A binder for this site on a bacterial four helix bundle protein has to cope with mixed chemistry. The helices present methionines and aromatic rings alongside arginines and serines, and the loop segments near both ends of the chain offer exposed backbone. Nonpolar surface has to be covered without stranding the polar groups next to it.

Target sequence: MGEQIKSAKDLRVYKRAYDLSMEIFTISKTWPAEEKFSLTDQIRRSSRSVCANLREAWAKRRYEAHFVSKLTDADGETAETDTWLDYALDCGYIVADEHARLTEENRAVGSMLGSMLNNPQPFVIKKQ

Starting nanobody: QVQLVESGGGLAKPGGSLRLSCVATGTDDDEIEIGWYRQAPGKDRELVAEIFGGIYEYYADSVKGRFTISRDDAKNAVYLQMSDLKSEDTAVYYCNILLLEEIDDDIGFYIYWGQGTRVTVSS

Folding the sequences together gives this model.
Amino acid sequence: MGEQIKSAKDLRVYKRAYDLSMEIFTISKTWPAEEKFSLTDQIRRSSRSVCANLREAWAKRRYEAHFVSKLTDADGETAETDTWLDYALDCGYIVADEHARLTEENRAVGSMLGSMLNNPQPFVIKKQ
Amino acid sequence: QVQLVESGGGLAKPGGSLRLSCVATGTDDDEIEIGWYRQAPGKDRELVAEIFGGIYEYYADSVKGRFTISRDDAKNAVYLQMSDLKSEDTAVYYCNILLLEEIDDDIGFYIYWGQGTRVTVSS
């Protein structure tokens, strides 16, 4: 018999996005105070929003169009996070190795979201 | 009833190749996740490769470039092509799938595991 998964938190895409948002929280603790309400705020918001939008999409999976709409929001947040990581590098807040690792993980999350957008059927409740 | 049956394990020499197969029966739903895991003696089960959403392929760093996951929808089967085998690849290999199912009017996500197939790599 299969084991029932109780929430979207058990999906690998969610776990990866969540862990990435926590890494960004940790590294951004040392960024200059002048960024507190700008870059730091923006990157924390966008990276955390990936998981929030995934949970909302999950709640709406009864209707494919609603599911897809929230997934495009999550995908947009990964693109925004990618931009903020570039700024963090160019402003000198993270080093090249950190930037490479974080962008690689962010792009992996984006690729998983892209596969869901291109093939939503496994994730939506099927109707006759 | 959903069942997964792995096959294709056995003894291989370092540098050799094996192809693992996993055939699913009892469902024609599309899989959310299809994966191969392995468990070496005394170690935790680890993800080796997966297909997420039917498109995104993941490989653990330890097997990148050597292993390939693939799917045959017509046979309801998933494969792990292993090449350039190393002694550290010795393990029991398990396939799993994640499905969205309705059981007793309750809709949920269910993980199914096979019983495993043993791979031994030694000279």

All structures and outcomes here came from computational prediction, and real binding may differ. Residues are numbered sequentially along each chain, not by an antibody scheme. Each mutant was built on, and compared with, the best design up to that point, which I call the working design.

## I111M

With I111M in CDR3, the binder was likely on par with the starting design. The isoleucine had packed against target I5 and made a backbone-to-backbone hydrogen bond with target E3. Methionine kept both, so the branched shape seemed dispensable. The substitution was not retained.

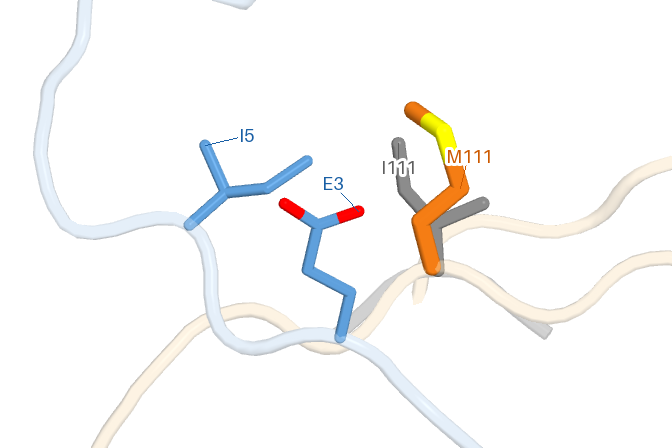
I111M beside target E3 and I5, with the old side chain in gray, the new one in orange and target residues in blue, as in all the close-ups. Dashes in these pictures mark polar contacts in a single prediction; the discussion ignores those that don't recur across predictions.

## Y56F+Y58K+I111K

Once Y56F+Y58K+I111K was present, the binder's predicted hold loosened. In CDR2, Y56 had rested on target S111 and M112, while Y58 only grazed target R16. The mutant could not be placed reliably on the target. A lysine near R16 might be repelled, but the missing hydroxyl at 56 or the new charge at 111 could also have been responsible. The set was dropped.

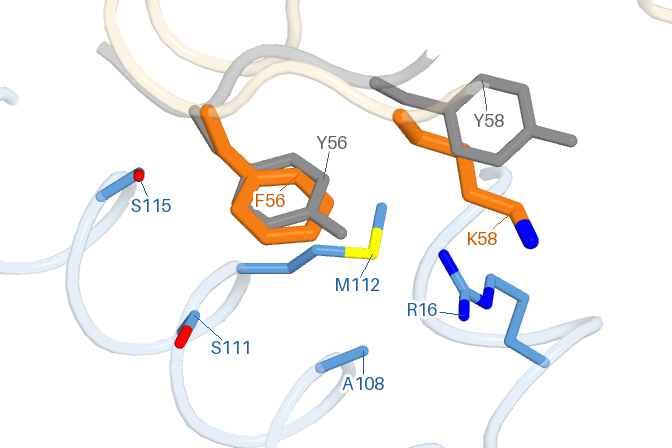
Y56F and Y58K near target R16, S111 and M112.

## Y56L

Adding Y56L alone was expected to weaken binding. The tyrosine had covered target S111 and M112, and with leucine no dependable complex emerged. Hydrophobicity was apparently not enough on this stretch of helix, which may need the ring, the hydroxyl or both. Tyrosine stayed.

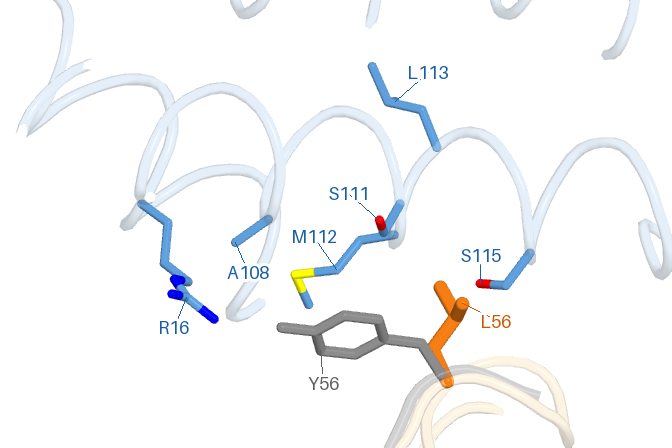
Y56L, overlaid on the earlier pose, with target R16, S111 and M112.

## Y110N

When the binder was modified by Y110N, its predicted affinity fell. This CDR3 tyrosine had lain along target G2, E3 and Q4, and the mutant's binding mode was uncertain. A broad ring can cover an extended chain in a way that a small amide probably cannot. The working design was unchanged.

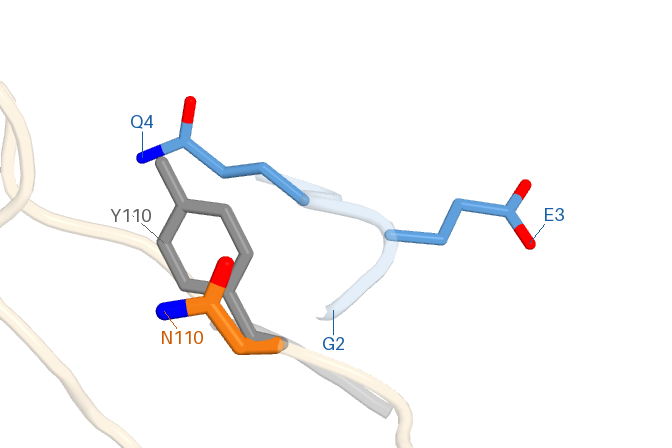
Y110N alongside target G2, E3 and Q4.

## L98I

As for L98I, the modelled binder did about as well as before. Both isomers, at the base of CDR3, packed against target I5, suggesting that this contact tolerates a shift in branching. Leucine was kept.

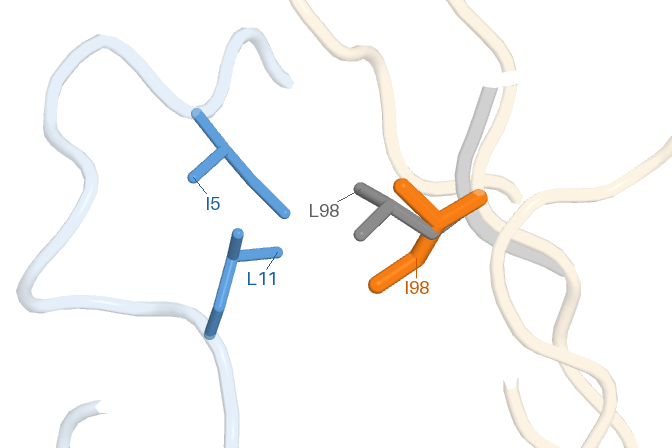
L98I near target I5 and L11.

## F52V+I55T+I111S

With F52V+I55T+I111S, binding would probably have been compromised. In CDR2, F52 had sat among target V13, M112, M116 and F123, and I55 against target S115 and N118; I111 had covered target I5. All three side chains shrank, and the mutant had no well-defined pose. Lost nonpolar packing is a plausible cause, though this mutant could not say where it mattered. None was kept.

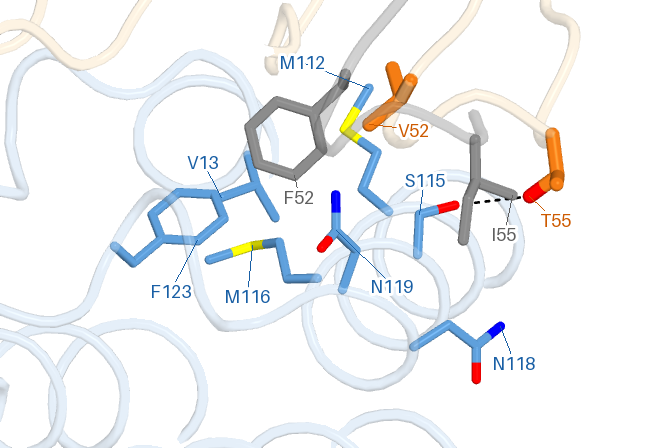
F52V and I55T with target V13, M112, S115, M116, N118 and F123.

## I32R

Carrying I32R, the binder was likely looser than the working design. The CDR1 isoleucine had leaned on target P122 and F123, and with arginine the complex could not be modelled with confidence. Those two rings presumably make poor neighbours for a long, charged side chain. Isoleucine remained.

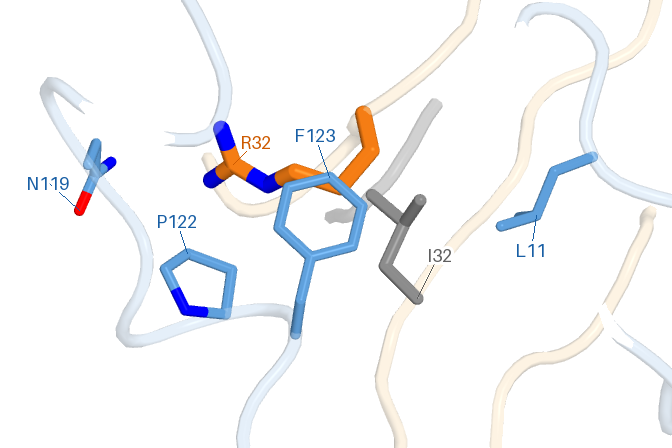
I32R next to target P122 and F123.

## E33Y

With E33Y in CDR1, the predicted hold tightened. The glutamate had packed against target R12 and hydrogen-bonded to its backbone, whereas the tyrosine merely brushed that residue. The contacts therefore did not explain the gain. This mutant became the working design.

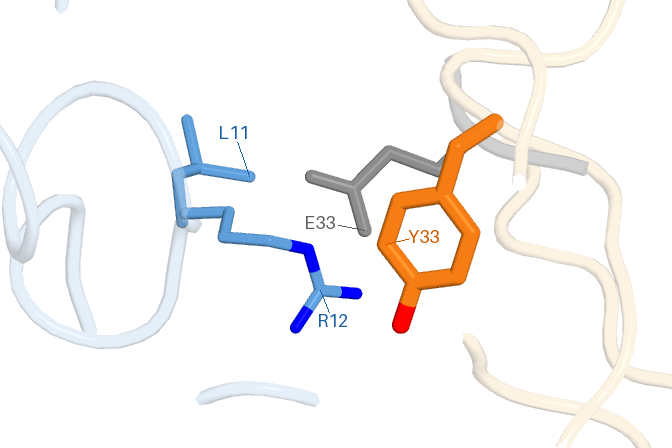
E33Y beside target L11 and R12.

## Y110S

Introducing Y110S was expected to make binding much weaker. In the working design the tyrosine lay against target G2 and Q4; with serine, no convincing pose was found. As with asparagine, a small polar group seemed unable to replace the ring along the target's N-terminal segment. It was discarded.

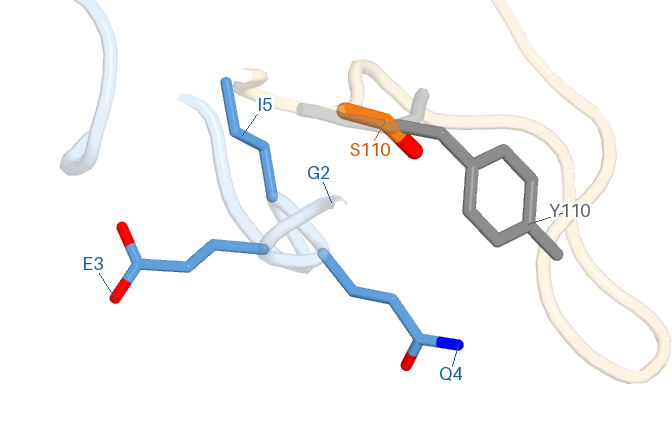
Y110S by target G2, E3, Q4 and I5.

## F109H

Through F109H in CDR3, predicted affinity rose sharply. The phenylalanine had packed against target I5, W58 and R61, with a backbone-to-backbone hydrogen bond to I5. Histidine preserved all of this, also reached target F123, and hydrogen-bonded to target R61 and the backbone of target P122.

The pocket appeared to suit a ring that is flat enough to pack yet has nitrogens for its polar edges. There were losses elsewhere: binder G53 gave up a backbone hydrogen bond to target N119, binder I55 left target S115, and binder L100 left target I125. These were evidently outweighed, and F109H was carried forward.

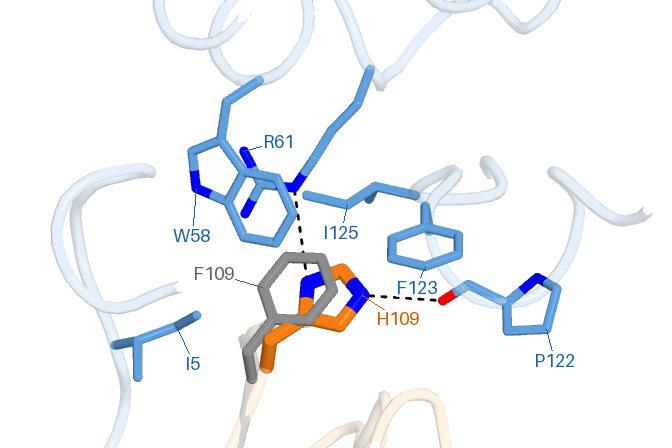
F109H among target I5, W58, R61, P122 and F123.

## E50Y+E102S+I107M

As for E50Y+E102S+I107M, the binder was predicted to fare far worse. E50 in CDR2 had formed a salt bridge with target R12. In CDR3, I107 had packed on target I125, and E102 had no consistent partner. The mutant gave no trustworthy complex. I would suspect the lost salt bridge first, but it was never tested alone. The set was rejected.

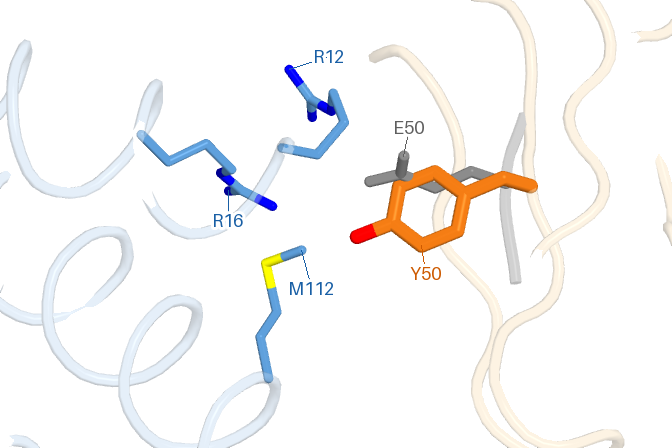
E50Y, overlaid on the earlier pose, with target R12, R16 and M112.

## F52V

Made by itself, F52V would probably have compromised binding severely. Valine kept the backbone hydrogen bond to target S115 but lost the ring's packing against target V13, M112, M116 and F123. Binder Y56 also lost a hydrogen bond to target R16, while binder Y33 picked up contacts with target L11 and the backbone of R12. Valine seemed too short to fill the hydrophobic patch, consistent with the earlier triple mutant that contained it. Phenylalanine stayed.

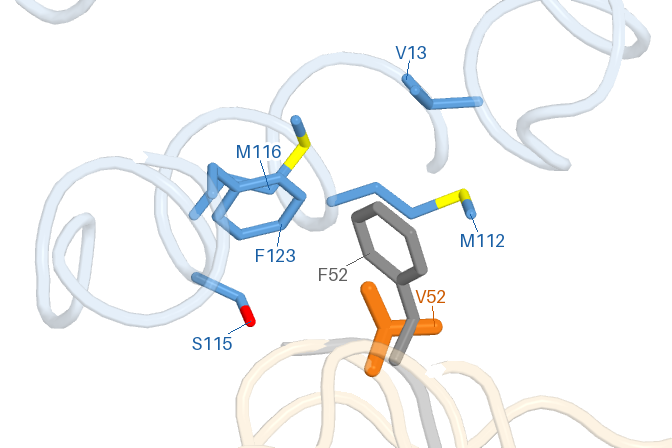
F52V facing target V13, M112, S115, M116 and F123.

## Y112L

With Y112L in CDR3, the binder was likely looser than the working design. The tyrosine had covered target M1 and G2, which leucine hardly reached. New packing of binder L98 on target F123 and binder L100 on target I125 did not make up the difference, suggesting that the ring's breadth was useful here too. The substitution was dropped.

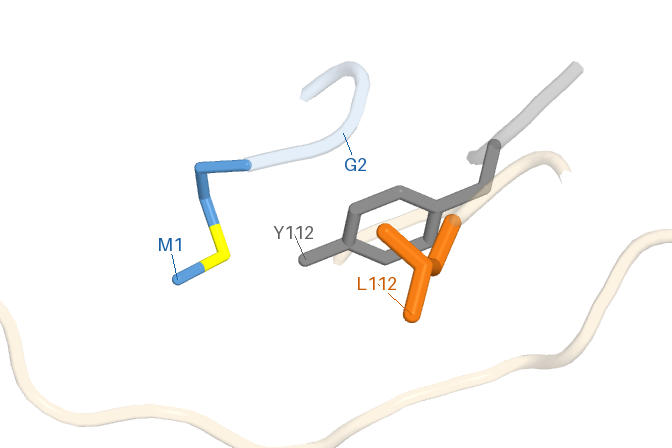
Y112L at target M1 and G2.

## I55K+Y58Q+Y110T

Given I55K+Y58Q+Y110T, the predicted hold loosened greatly. Binder I55 had been packing on target N118, Y58 on target R16, and Y110 on target E3 and Q4. The mutant's placement was unresolved. The result matched the other small polar replacements of Y110, although the CDR2 substitutions may have contributed. The working design stood.

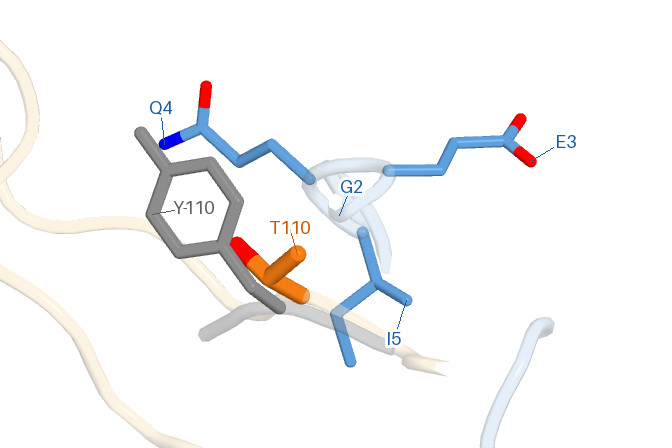
Y110T, overlaid on the earlier pose, along target G2, E3, Q4 and I5.

## I111R

Adding I111R was expected to make binding tighter. Like isoleucine, arginine made the backbone hydrogen bond with target E3 and packed on target I5, but it also hydrogen-bonded to the backbone of target D10. Binder I55 and L100 regained their contacts with target S115 and I125, respectively.

Since methionine had made no difference, the long-reaching hydrogen bond donor probably mattered more than length alone. The lysine and serine tried here came with other substitutions and offered no clean comparison. I111R joined the working design.

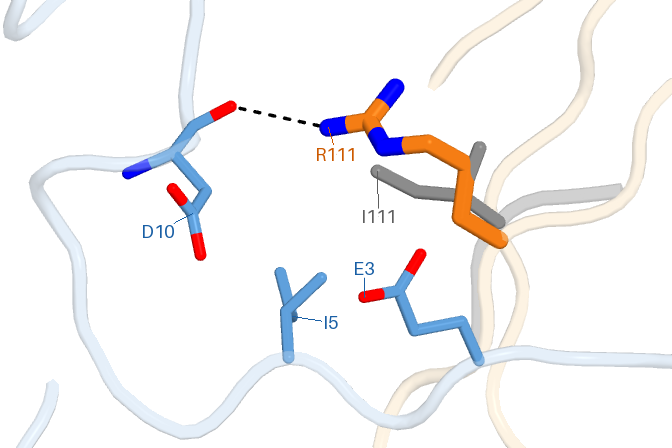
I111R with target E3, I5 and D10.

## Y33E+I55D+D106E

When Y33E+I55D+D106E was introduced, predicted affinity rose. Position 33 returned to glutamate and recovered its hydrogen bond to the backbone of target R12. D55 exchanged the isoleucine's packing on target S115 and N118 for a hydrogen bond to S115. In CDR3, D106 had skimmed target Q4, and E106 made no lasting contact.

Elsewhere, binder F52 gained packing on target R12 but lost its backbone hydrogen bond to S115, while binder L100 and Y110 lost touch with target I125 and G2, respectively. The new polar contacts may have helped, but no substitution could be credited individually, especially as tyrosine had earlier been favored at 33. All three were kept.

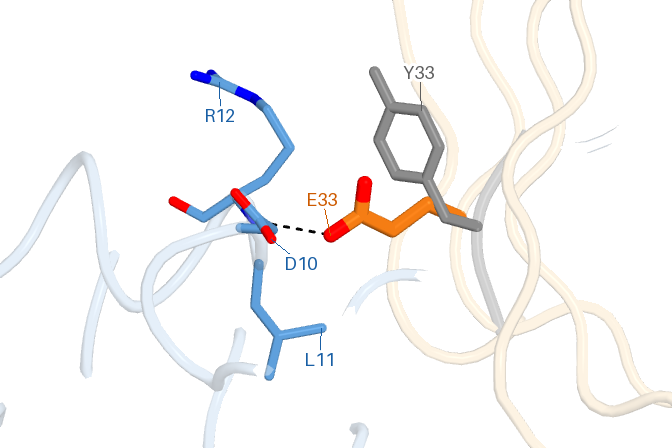
Y33E near target D10, L11 and R12.

## What the target wants

That mutant was the best design overall. It differed from the start by I55D+D106E+F109H+I111R and was predicted to bind far better, with a confidently modelled interface.

Final nanobody: QVQLVESGGGLAKPGGSLRLSCVATGTDDDEIEIGWYRQAPGKDRELVAEIFGGDYEYYADSVKGRFTISRDDAKNAVYLQMSDLKSEDTAVYYCNILLLEEIDDEIGHYRYWGQGTRVTVSS

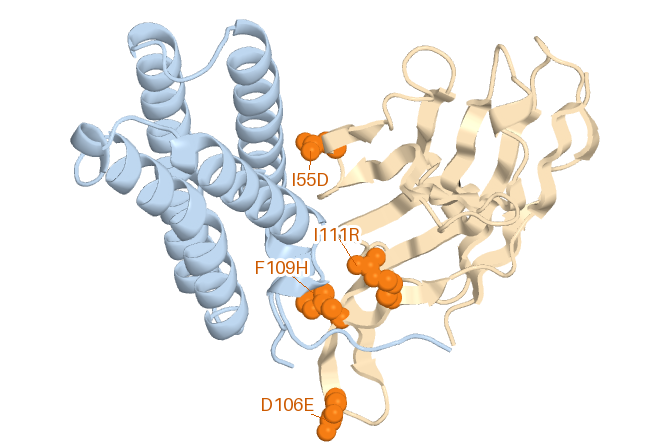
The final complex, with the target in pale blue, the binder in pale orange and side chains that differ from the start as orange spheres.

The predictions favor a CDR3 that pairs its backbone with target E3 and I5 and adds well-placed polar side chains. Histidine at binder 109 suits the pocket of target I5, W58, R61 and F123, where its hydrogen bond to the P122 backbone persisted in the final model, though the one to R61 did not. Arginine at binder 111 reaches the backbone of target D10. Tyrosines at binder 110 and 112 cover the target's N-terminus, and either leucine or isoleucine serves at 98.

On the helical face, they favor phenylalanine at binder 52 against target V13, M112, M116 and F123, and tyrosine at 56 between target M112 and R16. Isoleucine at binder 32 suits target P122 and F123. Glutamate at binder 50, paired with target R12, and the acidic residues at 33 and 55 belong to the best design, but their separate contributions remain uncertain.

The changes to avoid, on these predictions, are smaller, nonaromatic side chains at binder 52, 56, 110 and 112, and arginine at 32.